Reading a Binder Against a PadR-Type Regulator, One Mutation at a Time

A phenylalanine among aliphatic neighbours, on a target helix, is the most distinctive residue of this site. The target is the PadR N-terminal domain-containing protein from Methanosarcina, a transcription regulator. The binder is a 69-residue minibinder whose two helices lie against the target.

Target sequence: MHSRHESITRDSDFETQKESDIENLVKKHLGVIVLSILKTQPMCGQDIVKEIFRQYQVLISQSSVYQILYTLKEKNILEANNIKGDMRSKVYVPTNQGNEIIYSILDEFVSSMEYLLITLKEDRNYKRRR
Starting binder sequence: NRLLTALFHKAFIKFSEFLEAIEEALEEEEEEDDDDEEELEEELEEAGDEFEEALEAFKKEYKKDKEQS

Modelled complex:
Amino acid sequence: MHSRHESITRDSDFETQKESDIENLVKKHLGVIVLSILKTQPMCGQDIVKEIFRQYQVLISQSSVYQILYTLKEKNILEANNIKGDMRSKVYVPTNQGNEIIYSILDEFVSSMEYLLITLKEDRNYKRRR
Amino acid sequence: NRLLTALFHKAFIKFSEFLEAIEEALEEEEEEDDDDEEELEEELEEAGDEFEEALEAFKKEYKKDKEQS
């Protein structure tokens, strides 16, 4: 709840801060999450939203997912195929070029997570030795 | 590869928990509560160990999947 009522909203900010940590992380890394899902199974945007909610308990707007899909399609990482009998729904799948790029994106994300872990462990070990 | 996706999800969840533990430890420093500081440091270490374990499991399966492609 993003209210502009300052006197009461301070308590709401406290409550939403706890609930929004995973939400903010998912939104920040939405692209890699979408790619990880589509690497396993082709899906339409609506099904991707549902899968993200199933896995992360985070509700992402369809427009946010569509913007990711549009960008990835423009970069030739994904292609879209129409579903027979539903011209408004498209199923997204990695292209051949996209599969190589998806691995590179996953490598970069994993390296970033590993770098943070290593850096914080070195900082804690440094503190313990002092 | 369904195992790969499941391991990515687990690593992502543990990463989120690790980041949350970091934020809590940083907020505690502002409040100057010594008892909470010790508990938060233990929780941070545990979250880091769990994240490392999940990340290593994902990396192992990821390498297998990449070599088979």

That phenylalanine is F109 of the target. In the starting model, the binder's F8 and F12, both on helix 1, pack against it. F8 also touches the target's V32, I33 and S36, while F12 reaches L25, V26, H29, I33 and Y56. Farther along, the binder's F15, F18 and F51 meet the target's M113, L116, L117 and L120. Charge frames this greasy strip: the target offers K121, R124 and R128 on one side, and D21, D107 and E114 elsewhere. Both the structures and the effects on binding described here were computed with a model; nothing was measured.

Each trial altered the best design so far, called the reference, and was compared with it.

Trial 1. Mutations E27A and E52D were made together in the binder, and computed binding went down. E27, on helix 1, had no steady target contact. E52, on helix 2, packed on the target's L117 and formed a salt bridge with K121. The model gave no reliable placement for the altered residues. Aspartate keeps the charge but is shorter, which may have weakened the reach to K121, though the pair does not separate the two effects. The reference stayed as it was.

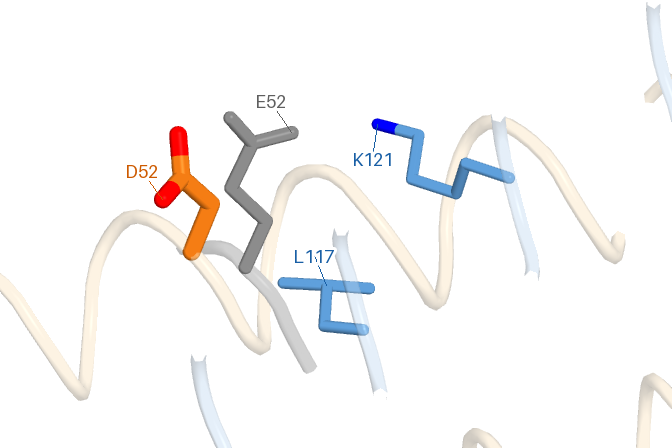
Close-up of E52D with target residues L117 and K121; the old side chain is gray, the new one orange and the target blue. Throughout, dashed lines are the polar contacts of just the one model drawn; some don't hold up in repeat predictions, and the text doesn't count them.

Trial 2. The mutation was G48M, on helix 2 of the binder, and computed binding went up by a large margin. Glycine has no side chain, and it made only slight contact with the target's L117. Methionine packed on L117, L120, K121 and R124. The gain probably reflects a long, nonpolar side chain covering surface that had been left open. G48M was carried forward into the reference.

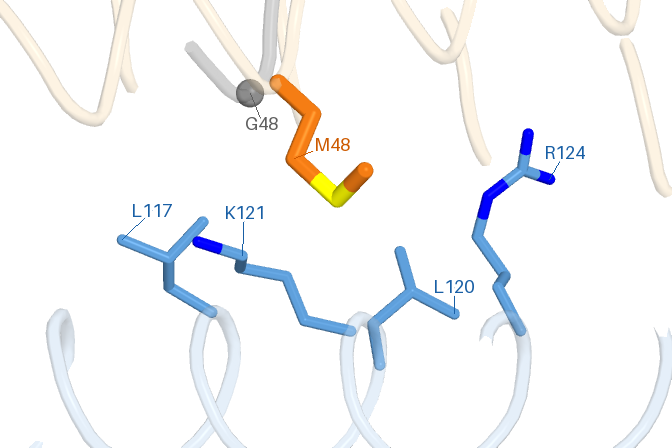
Close-up of G48M with target residues L117, L120, K121 and R124.

Trial 3. F12E, on helix 1, was predicted to be strongly deleterious. In the reference, F12 packed on seven target residues: I22, L25, V26, H29, I33, Y56 and F109. With glutamate there, the model no longer placed the residue reliably. A likely reason is that a negative charge is poorly suited to a mostly nonpolar pocket. The reference was kept.

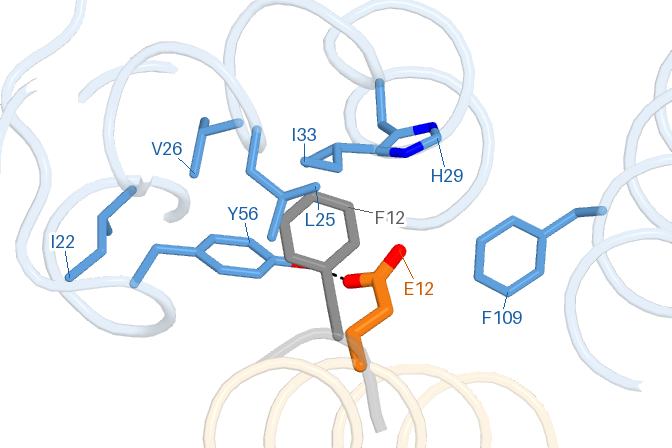
Close-up of F12E with target residues I22, L25, V26, H29, I33, Y56 and F109.

Trial 4. K66R, near the end of helix 2, was predicted to be neutral. The lysine had packed on the target's Y103 and paired with D107. The arginine still packed on Y103 but formed its salt bridge with E100 instead, and the binder's Y62 lost a hydrogen bond to the backbone of D107. Keeping the positive charge, with another acid nearby to receive it, may explain the even result. The mutation was not adopted.

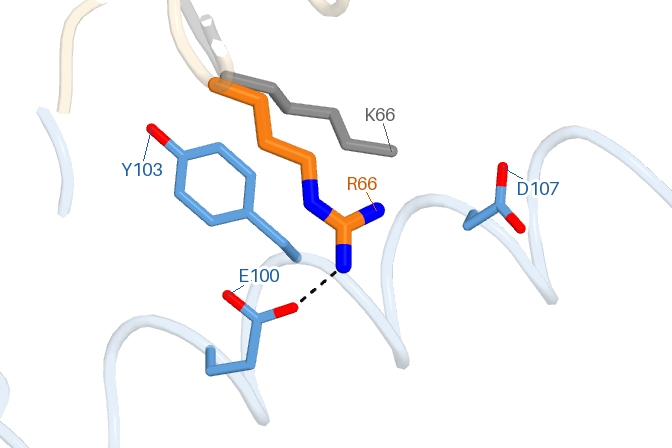
Close-up of K66R with target residues E100, Y103 and D107.

Trial 5. With I13Y, on helix 1, computed binding stayed about level. I13 had packed on the target's I22 and Y56; the tyrosine kept only I22. Nearby, the binder's H9 exchanged its hydrogen bond to the backbone of Q55 for one to Y56, and also packed on I37. These losses and gains may have roughly offset each other. The reference did not change.

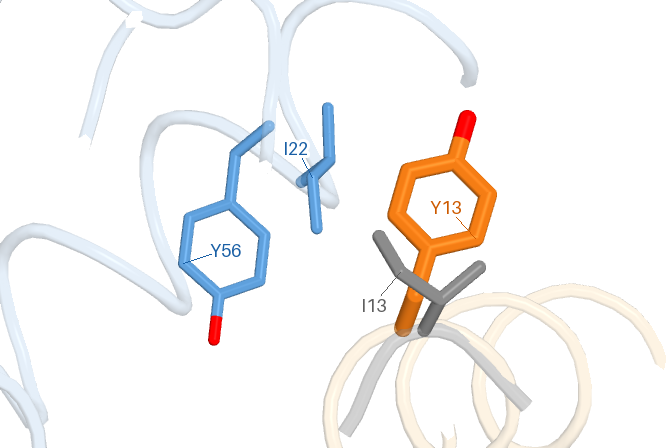
Close-up of I13Y with target residues I22 and Y56.

Trial 6. F8E, on helix 1, sent computed binding sharply down. The phenylalanine had packed on the target's V32, I33, S36 and F109, whereas the glutamate kept only a hydrogen bond to S36. F12 also lost its packing on I22 and V26. One polar contact probably could not repay the cost of placing a charge beside V32, I33 and F109. The reference stood.

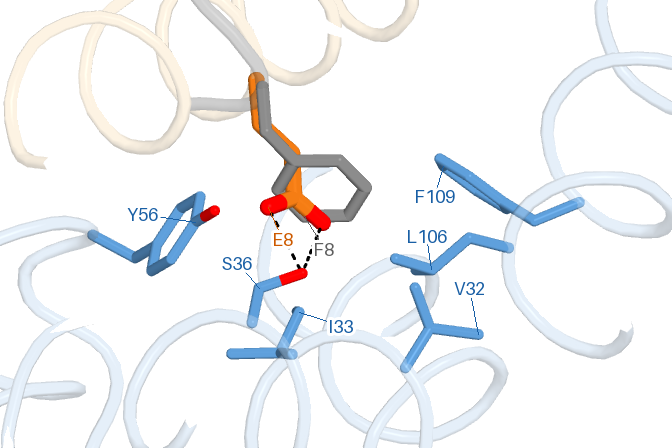
Close-up of F8E with target residues V32, I33, S36, Y56, L106 and F109.

Trial 7. F8Y was combined with K66A, and the pair was predicted to be strongly deleterious. Y8 still packed on the target's V32, I33 and F109 but lost S36. A66 still touched Y103 but, without a charge, gave up the salt bridge to D107. F12 lost F109 and F15 lost L116, while the binder's L55 gained packing on V110 and M113. The pair alone cannot say which mutation did the harm. Neither was kept.

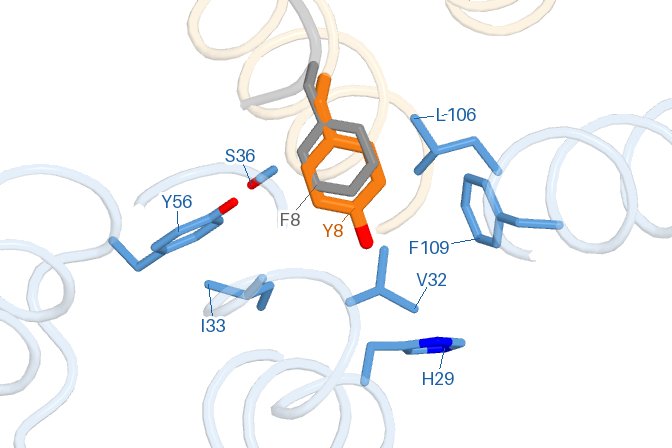
Close-up of F8Y with target residues H29, V32, I33, S36, Y56, L106 and F109.

Trial 8. F12H on helix 1 and F51I on helix 2 were tried together, and computed binding fell steeply. F12 had filled the pocket described in trial 3, and F51 had packed on the target's M113 and L117. Neither replacement was placed reliably. Histidine is smaller and more polar than phenylalanine, which may have hurt, but the share owed to F51I is unknown. The reference was unchanged.

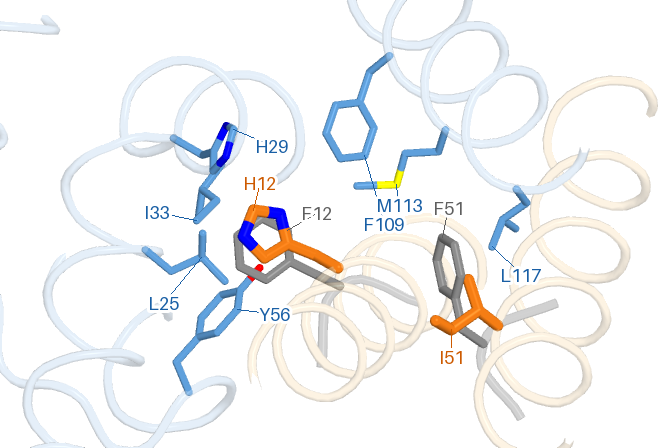
Close-up of F12H and F51I with target residues L25, H29, I33, Y56, F109, M113 and L117.

Trial 9. E20W on helix 1 came with M48D on helix 2. Together they were predicted to be strongly deleterious. E20 had sat near the target's D21, an unfavourable meeting of like charges, while M48 had packed on L117, L120, K121 and R124. The model offered no dependable position for either new residue, so the contacts do not explain the drop or divide the blame. Both mutations were dropped.

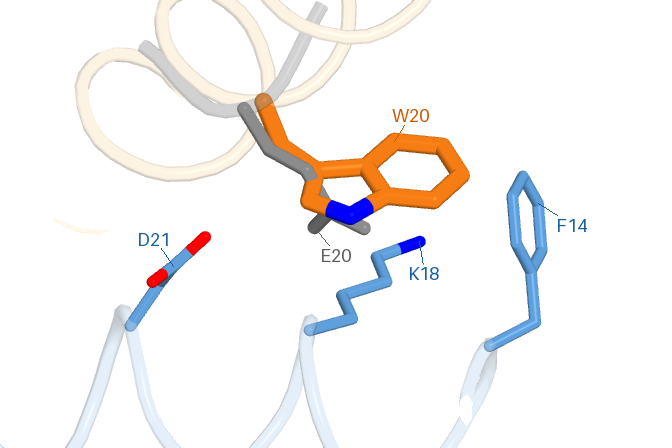
Close-up of E20W with target residues F14, K18 and D21.

Trial 10. F8Y was made alone, and computed binding again dropped by a wide margin. Y8 packed on the target's V32, S36, L106 and F109, gaining L106 but losing I33. Elsewhere, F12 lost F109, and F18 lost L116 and L117. The single mutation shows that this tyrosine is enough to cause a large predicted loss; its added polar hydroxyl may suit the nonpolar surroundings poorly. Phenylalanine stayed in the reference.

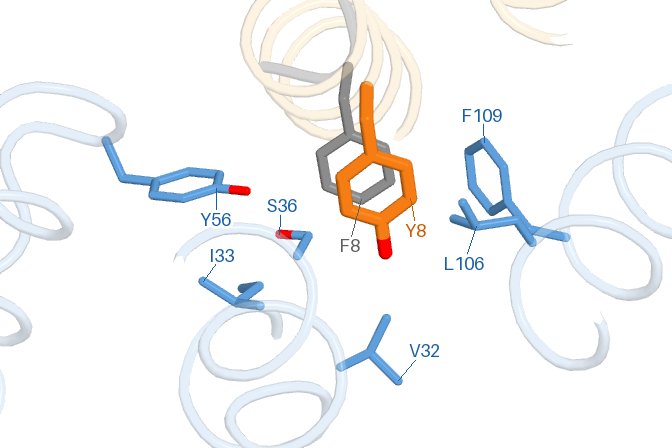
Close-up of F8Y, made alone, with target residues V32, I33, S36, Y56, L106 and F109.

Trial 11. E20P on helix 1 and E45D on helix 2 were introduced together, and the result was predicted to be deleterious. P20 had only faint contact with the target's D21. E45 had bridged both R124 and R128, while the shorter D45 kept only R124. Proline generally fits poorly within a helix and may have contributed, but the pair leaves this open. The reference remained in place.

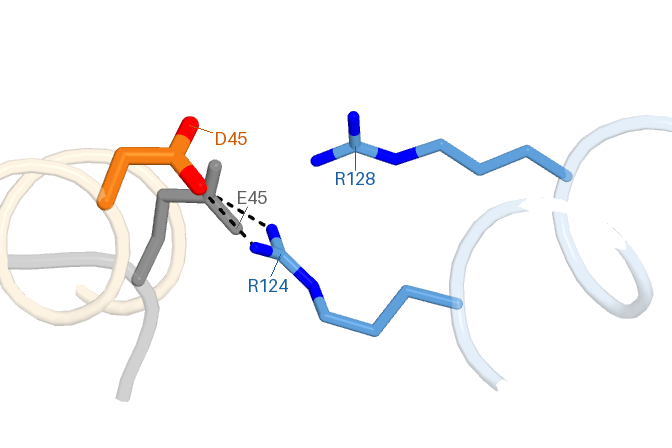
Close-up of E45D with target residues R124 and R128.

Trial 12. A11M on helix 1 and L55I on helix 2 were predicted to be beneficial together. A11 had no steady target contact, whereas M11 packed on V110 and M113. Position 55 packed on E114 before and after. The binder's K59 gained packing on E114, although Y62 and K66 lost their polar contacts with D107. The new nonpolar contacts of M11 are a plausible source of the gain, but L55I was not tested apart. Both mutations joined G48M in the reference.

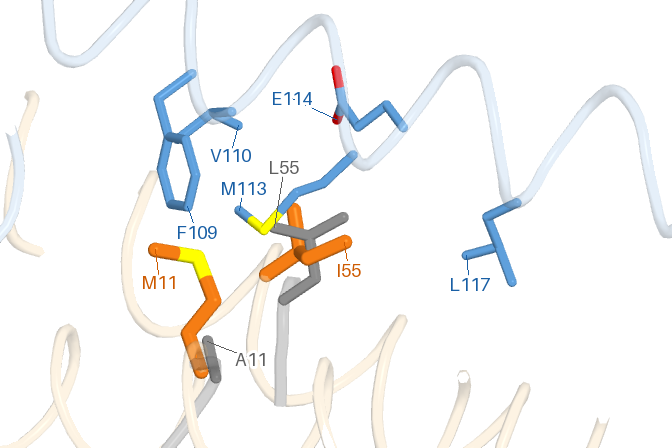
Close-up of L55I and A11M with target residues F109, V110, M113, E114 and L117.

Trial 13. N1T, at the binder's start, was paired with F15V on helix 1, and computed binding went far down. N1 had made only slight contact with the target's T40, and T1 made none that was steady. F15 had packed on L25, M113 and L116; the smaller valine lost L116. F8 also lost I33, and F18 lost L117. Reduced size at position 15 may matter, though N1T was present too. The reference was retained.

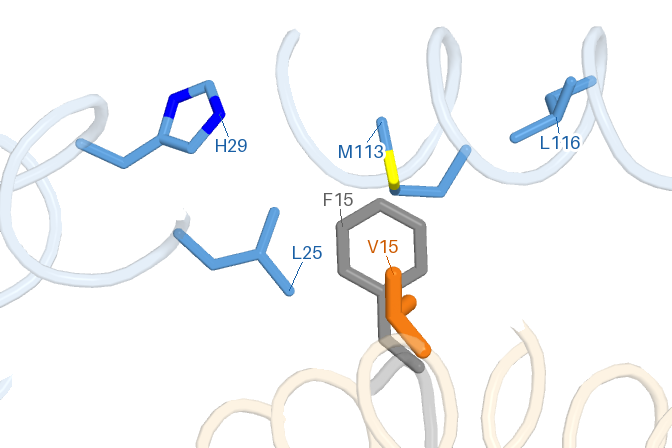
Close-up of F15V with target residues L25, H29, M113 and L116.

Trial 14. F58Y, on helix 2, was predicted to be neutral. Both the old and new residues packed on the target's V110. K59 lost its packing on E114, and Y62 lost its packing on L106, with no visible cost overall. Tyrosine retains the aromatic ring, which may be what this position uses. The mutation was left out.

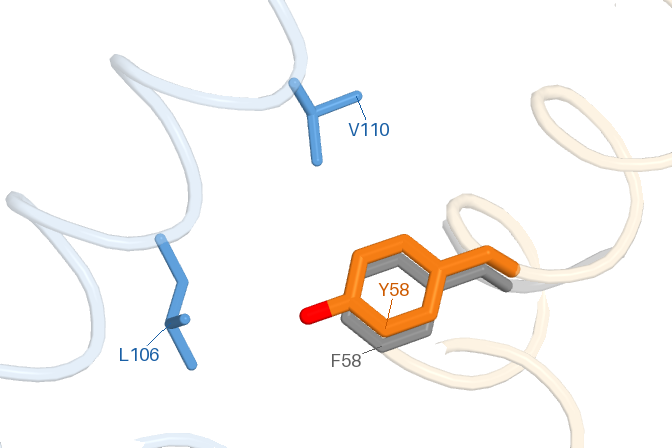
Close-up of F58Y with target residues L106 and V110.

Trial 15. I22Y on helix 1 and E45Q on helix 2 left computed binding about where it was. Y22 kept the target's L120 and added R124. Q45, having no charge, lost the salt bridge to R124, but the binder's E29 formed one with that same arginine. This replacement may have helped balance the loss. Neither mutation entered the reference.

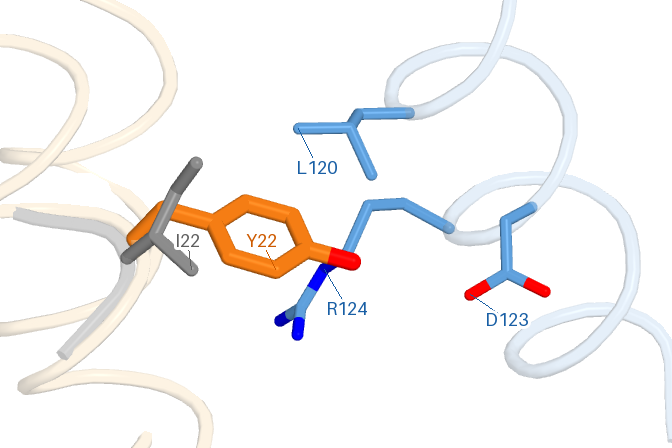
Close-up of I22Y with target residues L120, D123 and R124.

Trial 16. T5N, on helix 1, raised computed binding. T5 had made one hydrogen bond, to the target's T40. N5 made hydrogen bonds to S36, to its backbone and to Q55, while packing on S36, I37 and T40. The binder's N1 also gained a backbone-to-backbone hydrogen bond with K39. Asparagine's polar amide probably suits this polar edge of the site. T5N was carried forward.

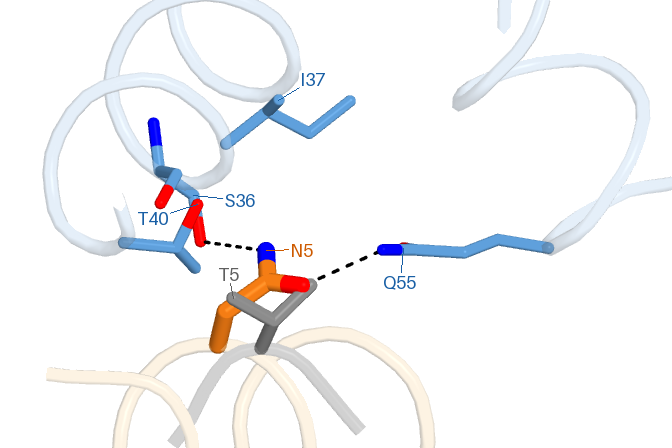
Close-up of T5N with target residues S36, I37, T40 and Q55.

Trial 17. L4Y, also on helix 1, was predicted to be deleterious. L4 had only grazed the target's K39, while Y4 packed on K39 and L106. Yet N1 lost its backbone hydrogen bond with K39, R2 lost its packing on T40, and N5 lost its hydrogen bond to the backbone of S36. The bulkier side chain may have disturbed these neighbours. The reference kept L4.

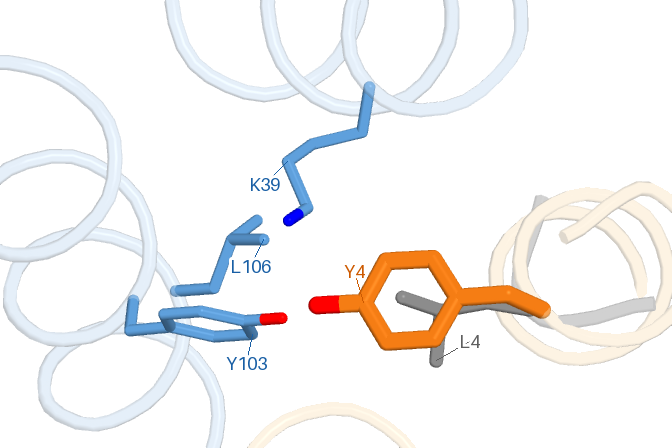
Close-up of L4Y with target residues K39, Y103 and L106.

Trial 18. L26D on helix 1 and M48E on helix 2 were predicted to be neutral together. Position 26 had no steady target contact with either residue. E48 kept L117 and K121, lost L120, and formed a salt bridge with R124. That attraction between opposite charges may have made up for the lost nonpolar contact. The reference was not altered.

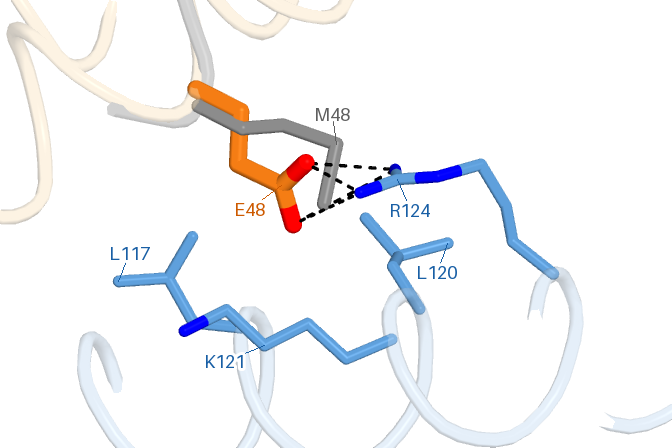
Close-up of M48E with target residues L117, L120, K121 and R124.

The best design overall is therefore the reference set in trial 16, which carries G48M, A11M, L55I and T5N. Its computed binding is far better than that of the starting design, and its interface is modelled with confidence.

Final binder sequence: NRLLNALFHKMFIKFSEFLEAIEEALEEEEEEDDDDEEELEEELEEAMDEFEEAIEAFKKEYKKDKEQS

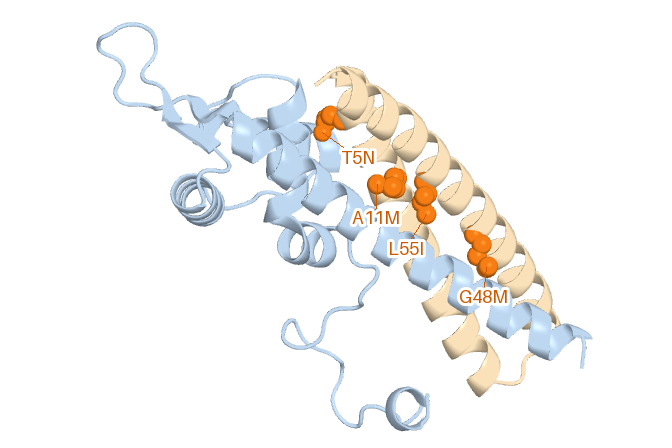
The whole final complex, with the target pale blue, the binder pale orange and the side chains that differ from the start shown as orange spheres.

What does this target want from a binder? The predictions favor an aromatic, nonpolar core on helix 1. Position 8 calls for phenylalanine: glutamate and tyrosine each brought a large predicted loss when tried alone. Position 12 also favors phenylalanine; glutamate alone was strongly unfavourable, and histidine failed in a pair. Phenylalanine looks preferable at 15 and 51 too, though the evidence there comes only from pairs.

Position 48 should carry a side chain long enough to reach the target's L117 and the basic residues beside it. Methionine did this well, and glutamate held level alongside L26D, whereas aspartate appeared only in a failed pair. Methionine at 11 and isoleucine at 55 are favored together, with their shares unresolved. At position 5, asparagine is preferred for its hydrogen bonds around S36 and Q55.

Some positions seem more forgiving. Tyrosine was tolerated at 13 and 58, as was arginine at 66, and E45 could lose its charge when I22Y was also present. The predictions advise against a charge at positions 8 and 12, and against tyrosine at 4. They also urge caution with shortening E52 or replacing E20, since those changes were tested only in combinations that did worse.